# One binder, one target, one replacement at a time

The target is a peptidoglycan binding-like domain-containing protein from Streptomyces.

Target sequence: MASFNLRSPHAIQEALKVLGFDPGPSDGIVGPKTRNAVKAYQGSKNLTADGIVGPITRKALAEDLRALGHDVTE

Starting binder, a nanobody numbered sequentially along its chain: QVQLQESGGGLVQAGGSLRLSCVASGRTEGLITIVWFRQAPGKERKFVAAIASTNAIYAESVKGRFTISRDNAKNTVHLQMNSLKPEDTAVYYCHSYDLRRGRSYWGKGTQVTVSS

Every structure and every outcome described here comes from computation, not from a laboratory measurement.

## CDR3 and the loops beside it

Briefly: Y97F, in the binder's CDR3 loop, and binding?

It is predicted to impair it, by a plain margin, so the starting nanobody remains the incumbent. Y97 hydrogen-bonds to target E14 and packs against E14, K17 and V18. F97 keeps K17 and V18 but loses E14. Phenylalanine lacks tyrosine's hydroxyl, which probably accounts for the loss.

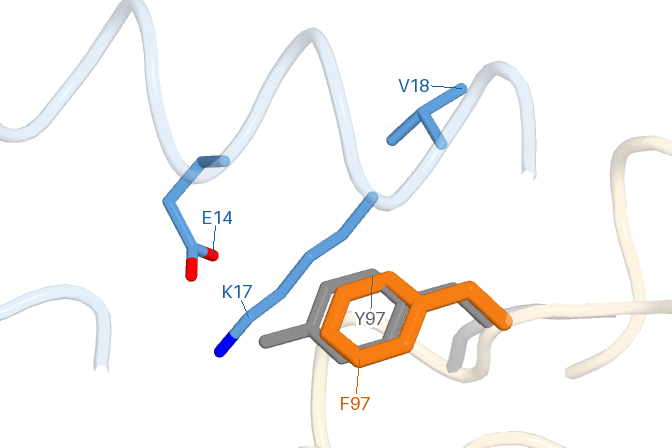
Close-up of Y97F with target residues E14, K17 and V18; the old side chain is gray, the new one orange and the target blue. In every panel, a dashed line is a polar contact in that particular model; the discussion ignores those that don't recur across predictions.

Does I57K + Y58S + Y97I + L99F improve complementarity at the interface with the target?

No, predicted binding worsens by a large margin, and the incumbent stays. In CDR2, I57 rests on target D64 and L68, while Y58 only grazes K45. In CDR3, Y97 holds E14, K17 and V18, and L99 covers E14 and V18. The model finds no dependable placement for the candidate, so its new contacts can't be read. Isoleucine can't replace tyrosine's hydrogen bond, a likely part of the problem, but the four replacements can't be separated.

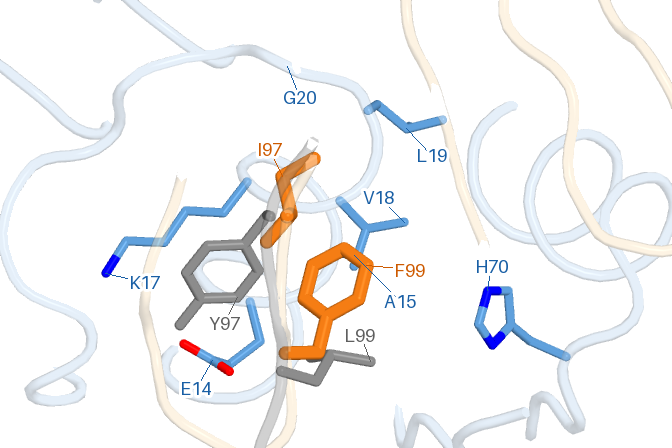
Close-up of L99F and Y97I, laid onto the earlier design's pose, near target residues including E14, K17, V18 and H70.

Answer with up, down, or flat: how does the T33F + V35S + A56V + Y97V variant affect binding?

Down, and far down, by prediction; the incumbent is unchanged. In CDR1, T33 touches target V18 and V35 touches L19. A56 in CDR2 has no lasting contact, and Y97 is the tyrosine bonded to E14. No trustworthy pose emerges for the candidate. Valine at 97 can't make a side-chain hydrogen bond, and serine at 35 is more polar than valine; either may contribute, though neither is isolated.

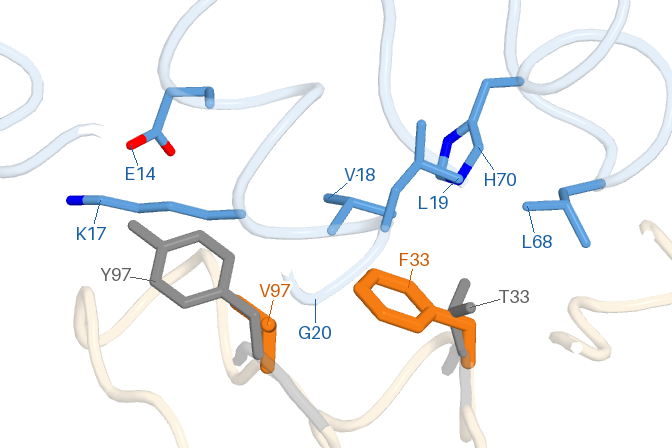
Close-up of T33F and Y97V, laid onto the earlier design's pose, near target residues including E14, V18, L19 and L68.

## CDR2, with CDR1 and CDR3 alongside

Estimate whether N55R improves, impairs, or maintains binding.

It likely improves predicted binding, by a plain margin, and R55 joins the incumbent. N55 sits in CDR2, where its side chain hydrogen-bonds to the backbone of target A67 and packs against that residue. R55 keeps the packing but not the hydrogen bond. The listed contacts therefore don't explain the gain.

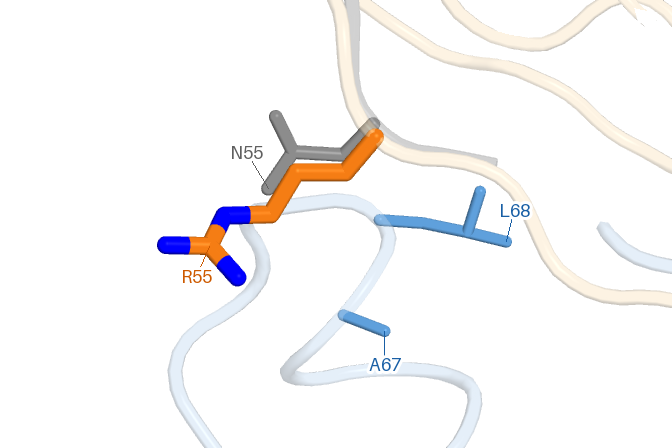
Close-up of N55R with target residues A67 and L68.

Explain what Y58W + Y97F does to the binding of the binder.

It is predicted to impair binding severely, so the incumbent with R55 stands. W58 grazes target K45 just as Y58 does. F97 still packs on E14, K17 and V18, but the hydrogen bond to E14 is gone. Elsewhere, binder E60 loses its backbone pairing with S44 and its packing on K45. The missing hydroxyl at 97 probably hurts; the bulkier tryptophan's share is unknown.

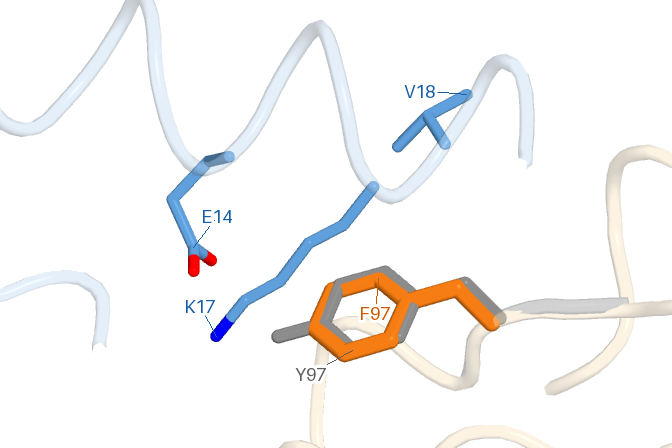
Close-up of Y97F with target residues E14, K17 and V18.

Does V35I + A59G sacrifice binding strength?

Yes, a large amount of predicted strength is sacrificed, and the incumbent holds. I35, in CDR1, still packs on target L19 as V35 does. G59, in CDR2, gives up A59's slight touch on S44. The bigger changes are elsewhere: binder T33 leaves V18, and F47 leaves F21 and S44. Isoleucine is larger than valine, so crowding is possible, but the pair can't be untangled.

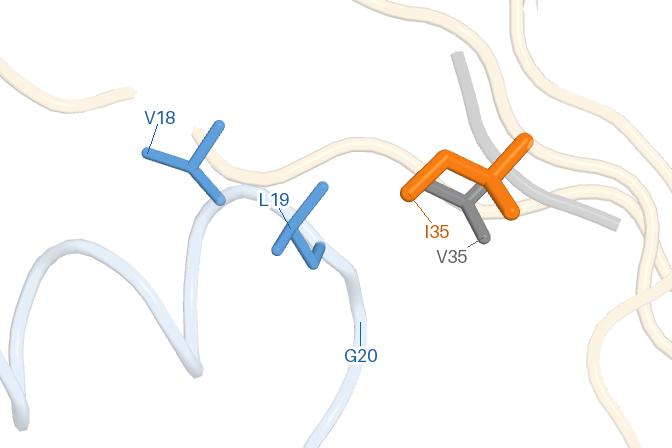
Close-up of V35I with target residues V18, L19 and G20.

Briefly: A52M + R55I + H95A + Y97E, and binding?

It is greatly impaired, by prediction, and the incumbent is kept. In CDR2, A52 packs on target L68 and R55 on A67; in CDR3, H95 packs on G20 and Y97 bonds to E14. The candidate has no pose reliable enough to show what replaces these contacts. E97 would put a negative charge near the negative E14, a plausible source of repulsion, though three other replacements share the blame.

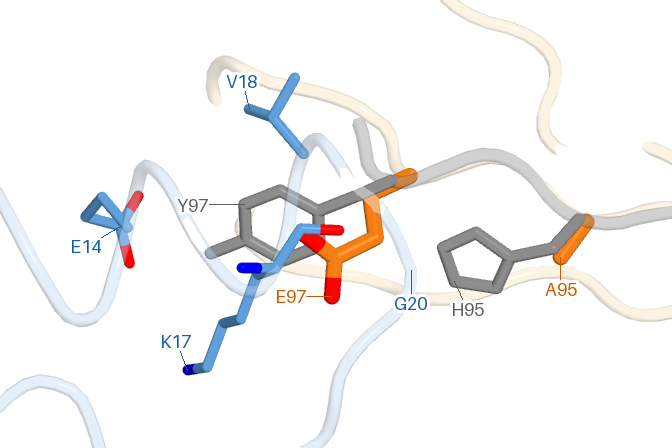
Close-up of Y97E and H95A, laid onto the earlier design's pose, with target residues E14, K17, V18 and G20.

Does A50R improve complementarity at the interface with the target?

No, predicted binding worsens by a large margin, leaving the incumbent in place. A50, in CDR2, is a small side chain resting on target L68. With R50, the model no longer commits to a pose. This replacement stands alone, so the loss belongs to it. A long, charged side chain is probably a poor substitute for a small one against greasy leucine.

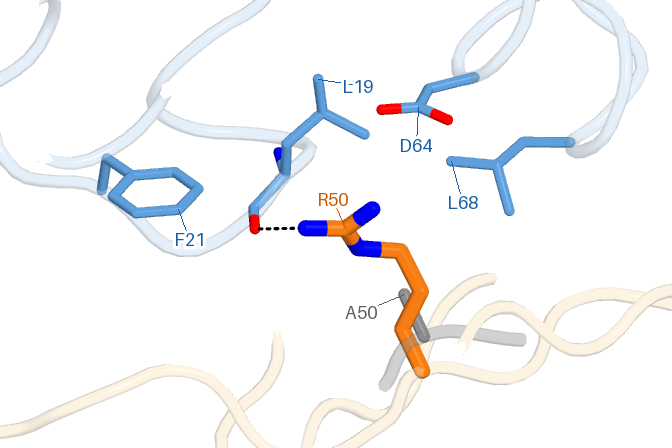
Close-up of A50R with target residues L19, F21, D64 and L68.

Answer with up, down, or flat: how does the A52S + R55K + I57E + Y97H variant affect binding?

Down, by a large predicted margin; the incumbent survives. A52 and I57 both pack on target L68, with I57 also on D64. R55 packs on A67, and Y97 serves E14, K17 and V18. The candidate's placement is too uncertain to read. E57 would bring negative charge toward negative D64, which may hurt, but no single replacement can be blamed.

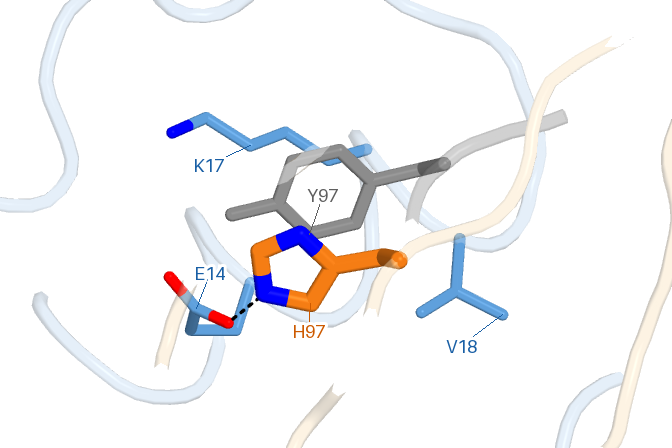
Close-up of Y97H with target residues E14, K17 and V18.

## The outer reaches of CDR1 and CDR3

Estimate whether E29S + R101T improves, impairs, or maintains binding.

It likely improves predicted binding, plainly, and both replacements enter the incumbent. E29, in CDR1, and R101, in CDR3, have no steady contact with the target, and neither do S29 and T101. Elsewhere, the backbone of binder Y58 gains a hydrogen bond to target K45, while binder K63 comes near K45, a pairing of like charges. These mixed changes don't firmly explain the result, and the two replacements share the credit.

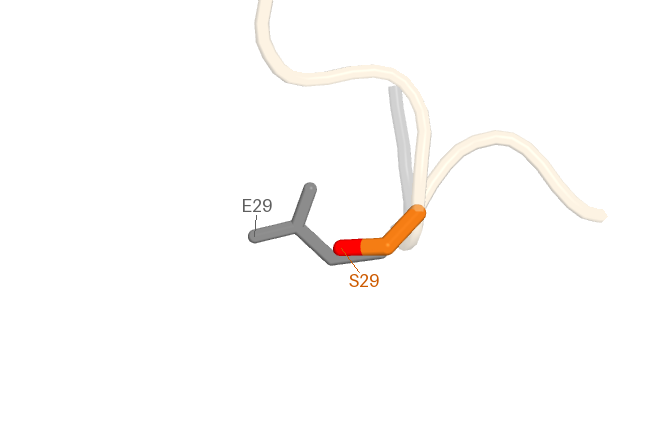
Close-up of E29S, where no target residue is close enough to be drawn.

Explain what T33D + A52G + L99W + G102R does to the binding of the binder.

It is predicted to enhance binding by a plain margin, and all four replacements are carried forward. D33 keeps T33's packing on target V18 and adds packing and a hydrogen bond to H70. W99 trades L99's contacts with F4, E14 and V18 for M1 and A2. G52 only brushes L68, and A50 loses it, but S53 now bonds to L68 and the backbone of R55 pairs with that of A67. R102 grazes H10. Acidic D33 suits a hydrogen bond to histidine, a likely help, though the credit stays shared.

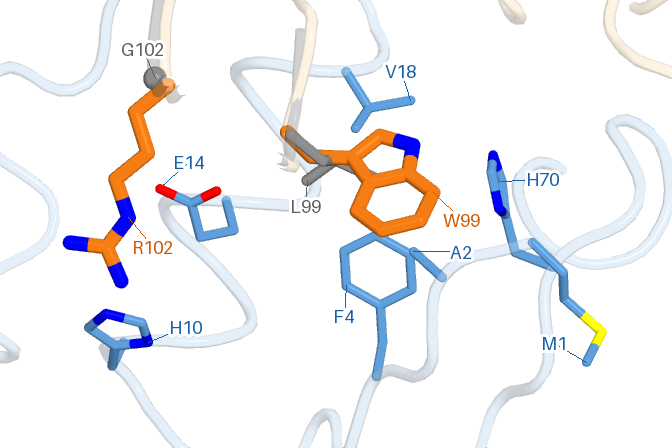
Close-up of L99W and G102R near target residues including M1, A2, E14 and V18.

## CDR2 and CDR1 around L68 and H70

Does D33E + G52R + T54K + R55D sacrifice binding strength?

Yes, a great deal of it, by prediction, and the incumbent is retained. Its D33 holds target V18 and H70, T54's side chain bonds to the backbone of A67 and G69, and R55 pairs with A67. In the candidate the whole pose shifts: E33 packs on G54 and P55, R52 forms a salt bridge with D50, and D55 bonds to T48. K54 has no steady contact. The new charges may favor this other site, but the contacts don't show which replacement causes the move.

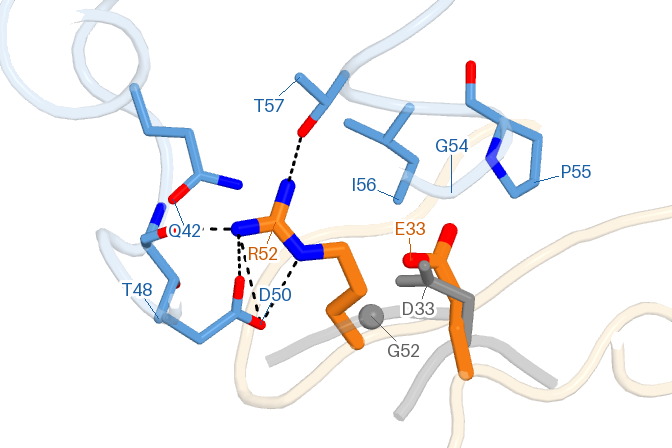
Close-up of D33E and G52R, with the old binder laid onto the new pose, near target residues including T48, D50, G54 and P55.

Briefly: G52E + S53G + Y58W + Y97F, and binding?

Predicted binding is heavily impaired, and the incumbent remains. S53 pairs with target L68 through its backbone and also bonds to L68's backbone through its side chain. G52 and Y58 barely meet the target, while Y97 bonds to E14. No convincing pose appears for the candidate. G53 and F97 both lack the hydroxyls of the residues they replace, which may matter, but the effects are merged.

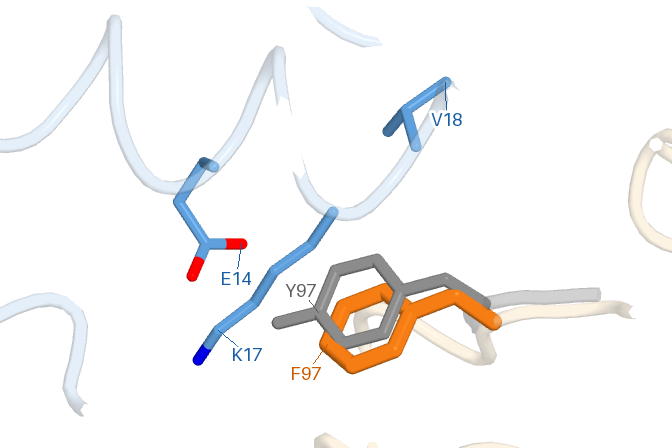
Close-up of Y97F, laid onto the earlier design's pose, with target residues E14, K17 and V18.

Does G52K + W99A improve complementarity at the interface with the target?

No, predicted binding worsens greatly, so the incumbent continues. K52 gains packing on target M1, L68 and H70, and R55 reaches L68 and G69. Yet A99 drops W99's packing on M1 and A2, and D33 loses V18 and H70. Alanine is far smaller than tryptophan, so lost surface is a reasonable suspicion, with lysine's part unresolved.

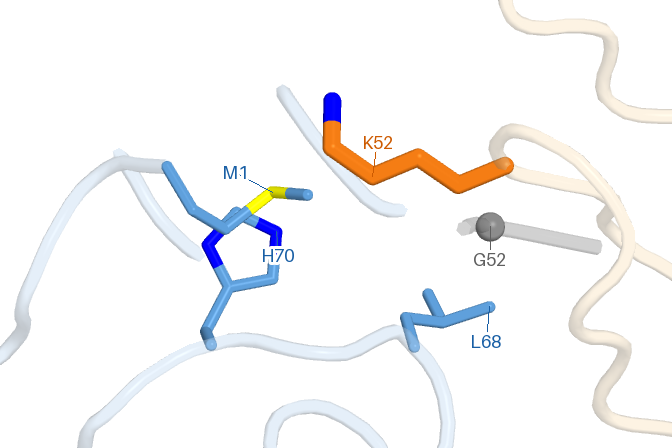
Close-up of G52K with target residues M1, L68 and H70.

Answer with up, down, or flat: how does the D33V + R55Y variant affect binding?

Down, by a large margin in the predictions, and the incumbent stays put. V33 still packs on target V18 and adds L68, but loses H70 altogether. Y55 keeps both the backbone pairing and the packing with A67. Nearby, S53 loses its hydrogen bonds to L68, and T54 loses its bond to A67. Valine's side chain can't hydrogen-bond to H70, a probable cost, though R55Y may add its own.

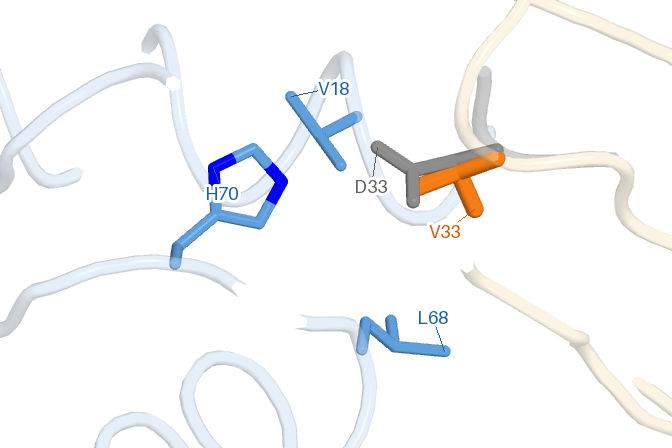
Close-up of D33V with target residues V18, L68 and H70.

Estimate whether I51E + S53M improves, impairs, or maintains binding.

It likely impairs predicted binding, and by a lot; the incumbent is untouched. E51 grazes target L68 as I51 does. M53 packs on L68 and G69 and pairs with A67's backbone, but S53's bonds to L68 vanish. R55 gains a salt bridge with D64, while D33 loses its packing on V18 and H70. Methionine can't supply serine's hydroxyl, which may outweigh the gains, although E51 could also contribute.

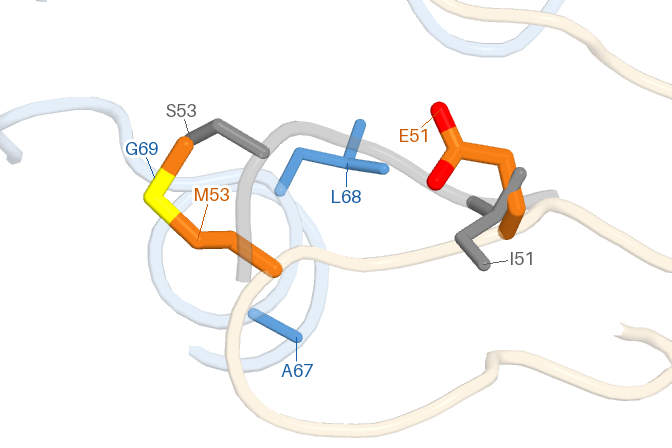
Close-up of S53M and I51E with target residues A67, L68 and G69.

Explain what I51F + S53G + R100K + R102F does to the binding of the binder.

It is predicted to impair binding by a large margin, so the incumbent is not displaced. F51 only skims target L68, as I51 does, and position 100 stays free of steady contact. F102 gains packing on E14. G53, however, merely brushes L68, D33 loses its packing on V18 and H70, and T54 loses its bond to A67. Glycine's missing side chain probably costs S53's hydrogen bond, but four replacements act together.

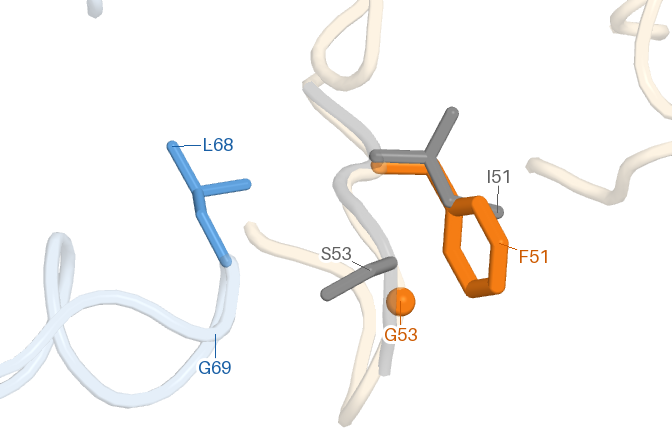
Close-up of S53G and I51F with target residues L68 and G69.

The overall best is therefore the incumbent carrying E29S, T33D, A52G, N55R, L99W, R101T and G102R, predicted to be far better than the start.

Best design: QVQLQESGGGLVQAGGSLRLSCVASGRTSGLIDIVWFRQAPGKERKFVAAIGSTRAIYAESVKGRFTISRDNAKNTVHLQMNSLKPEDTAVYYCHSYDWRTRRSYWGKGTQVTVSS

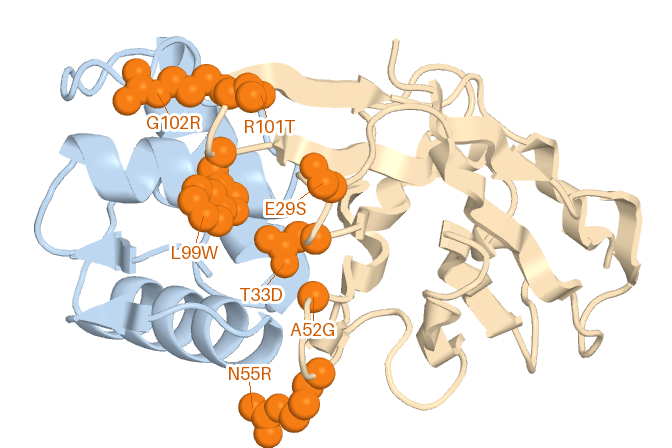
The whole final complex, with the target pale blue, the binder pale orange, and the side chains that differ from the start shown as orange spheres.

## What this target wants from a binder

The predictions favor a tyrosine at binder position 97, offering both an aromatic face and a hydroxyl to target E14, K17 and V18. Y97F alone is worse, and no candidate with another residue there does better, though the rest mix in other changes. At 50, keep the side chain small beside L68; arginine alone is strongly disfavored.

Other preferences are less certain. Aspartate at 33 suits H70, and tryptophan at 99 covers M1 and A2, but both arrive in a group. Serine at 53 and threonine at 54 offer hydrogen bonds to the backbone around L68, and every candidate that changes them fares far worse. Arginine at 55 is favored over asparagine on its own evidence; isoleucine, lysine, aspartate and tyrosine appear only in poor combinations. Glycine at 52 belongs to a favorable group, while larger or charged side chains there accompany losses.

Greasy contacts also deserve protection: V35 on L19, I57 on L68, and the framework's F37 and F47 on F21. F37 and F47 are never replaced, so their value is inferred from contacts alone. Avoid placing negative charge near E14 or D64, and be wary of trading a hydrogen bond for mere bulk.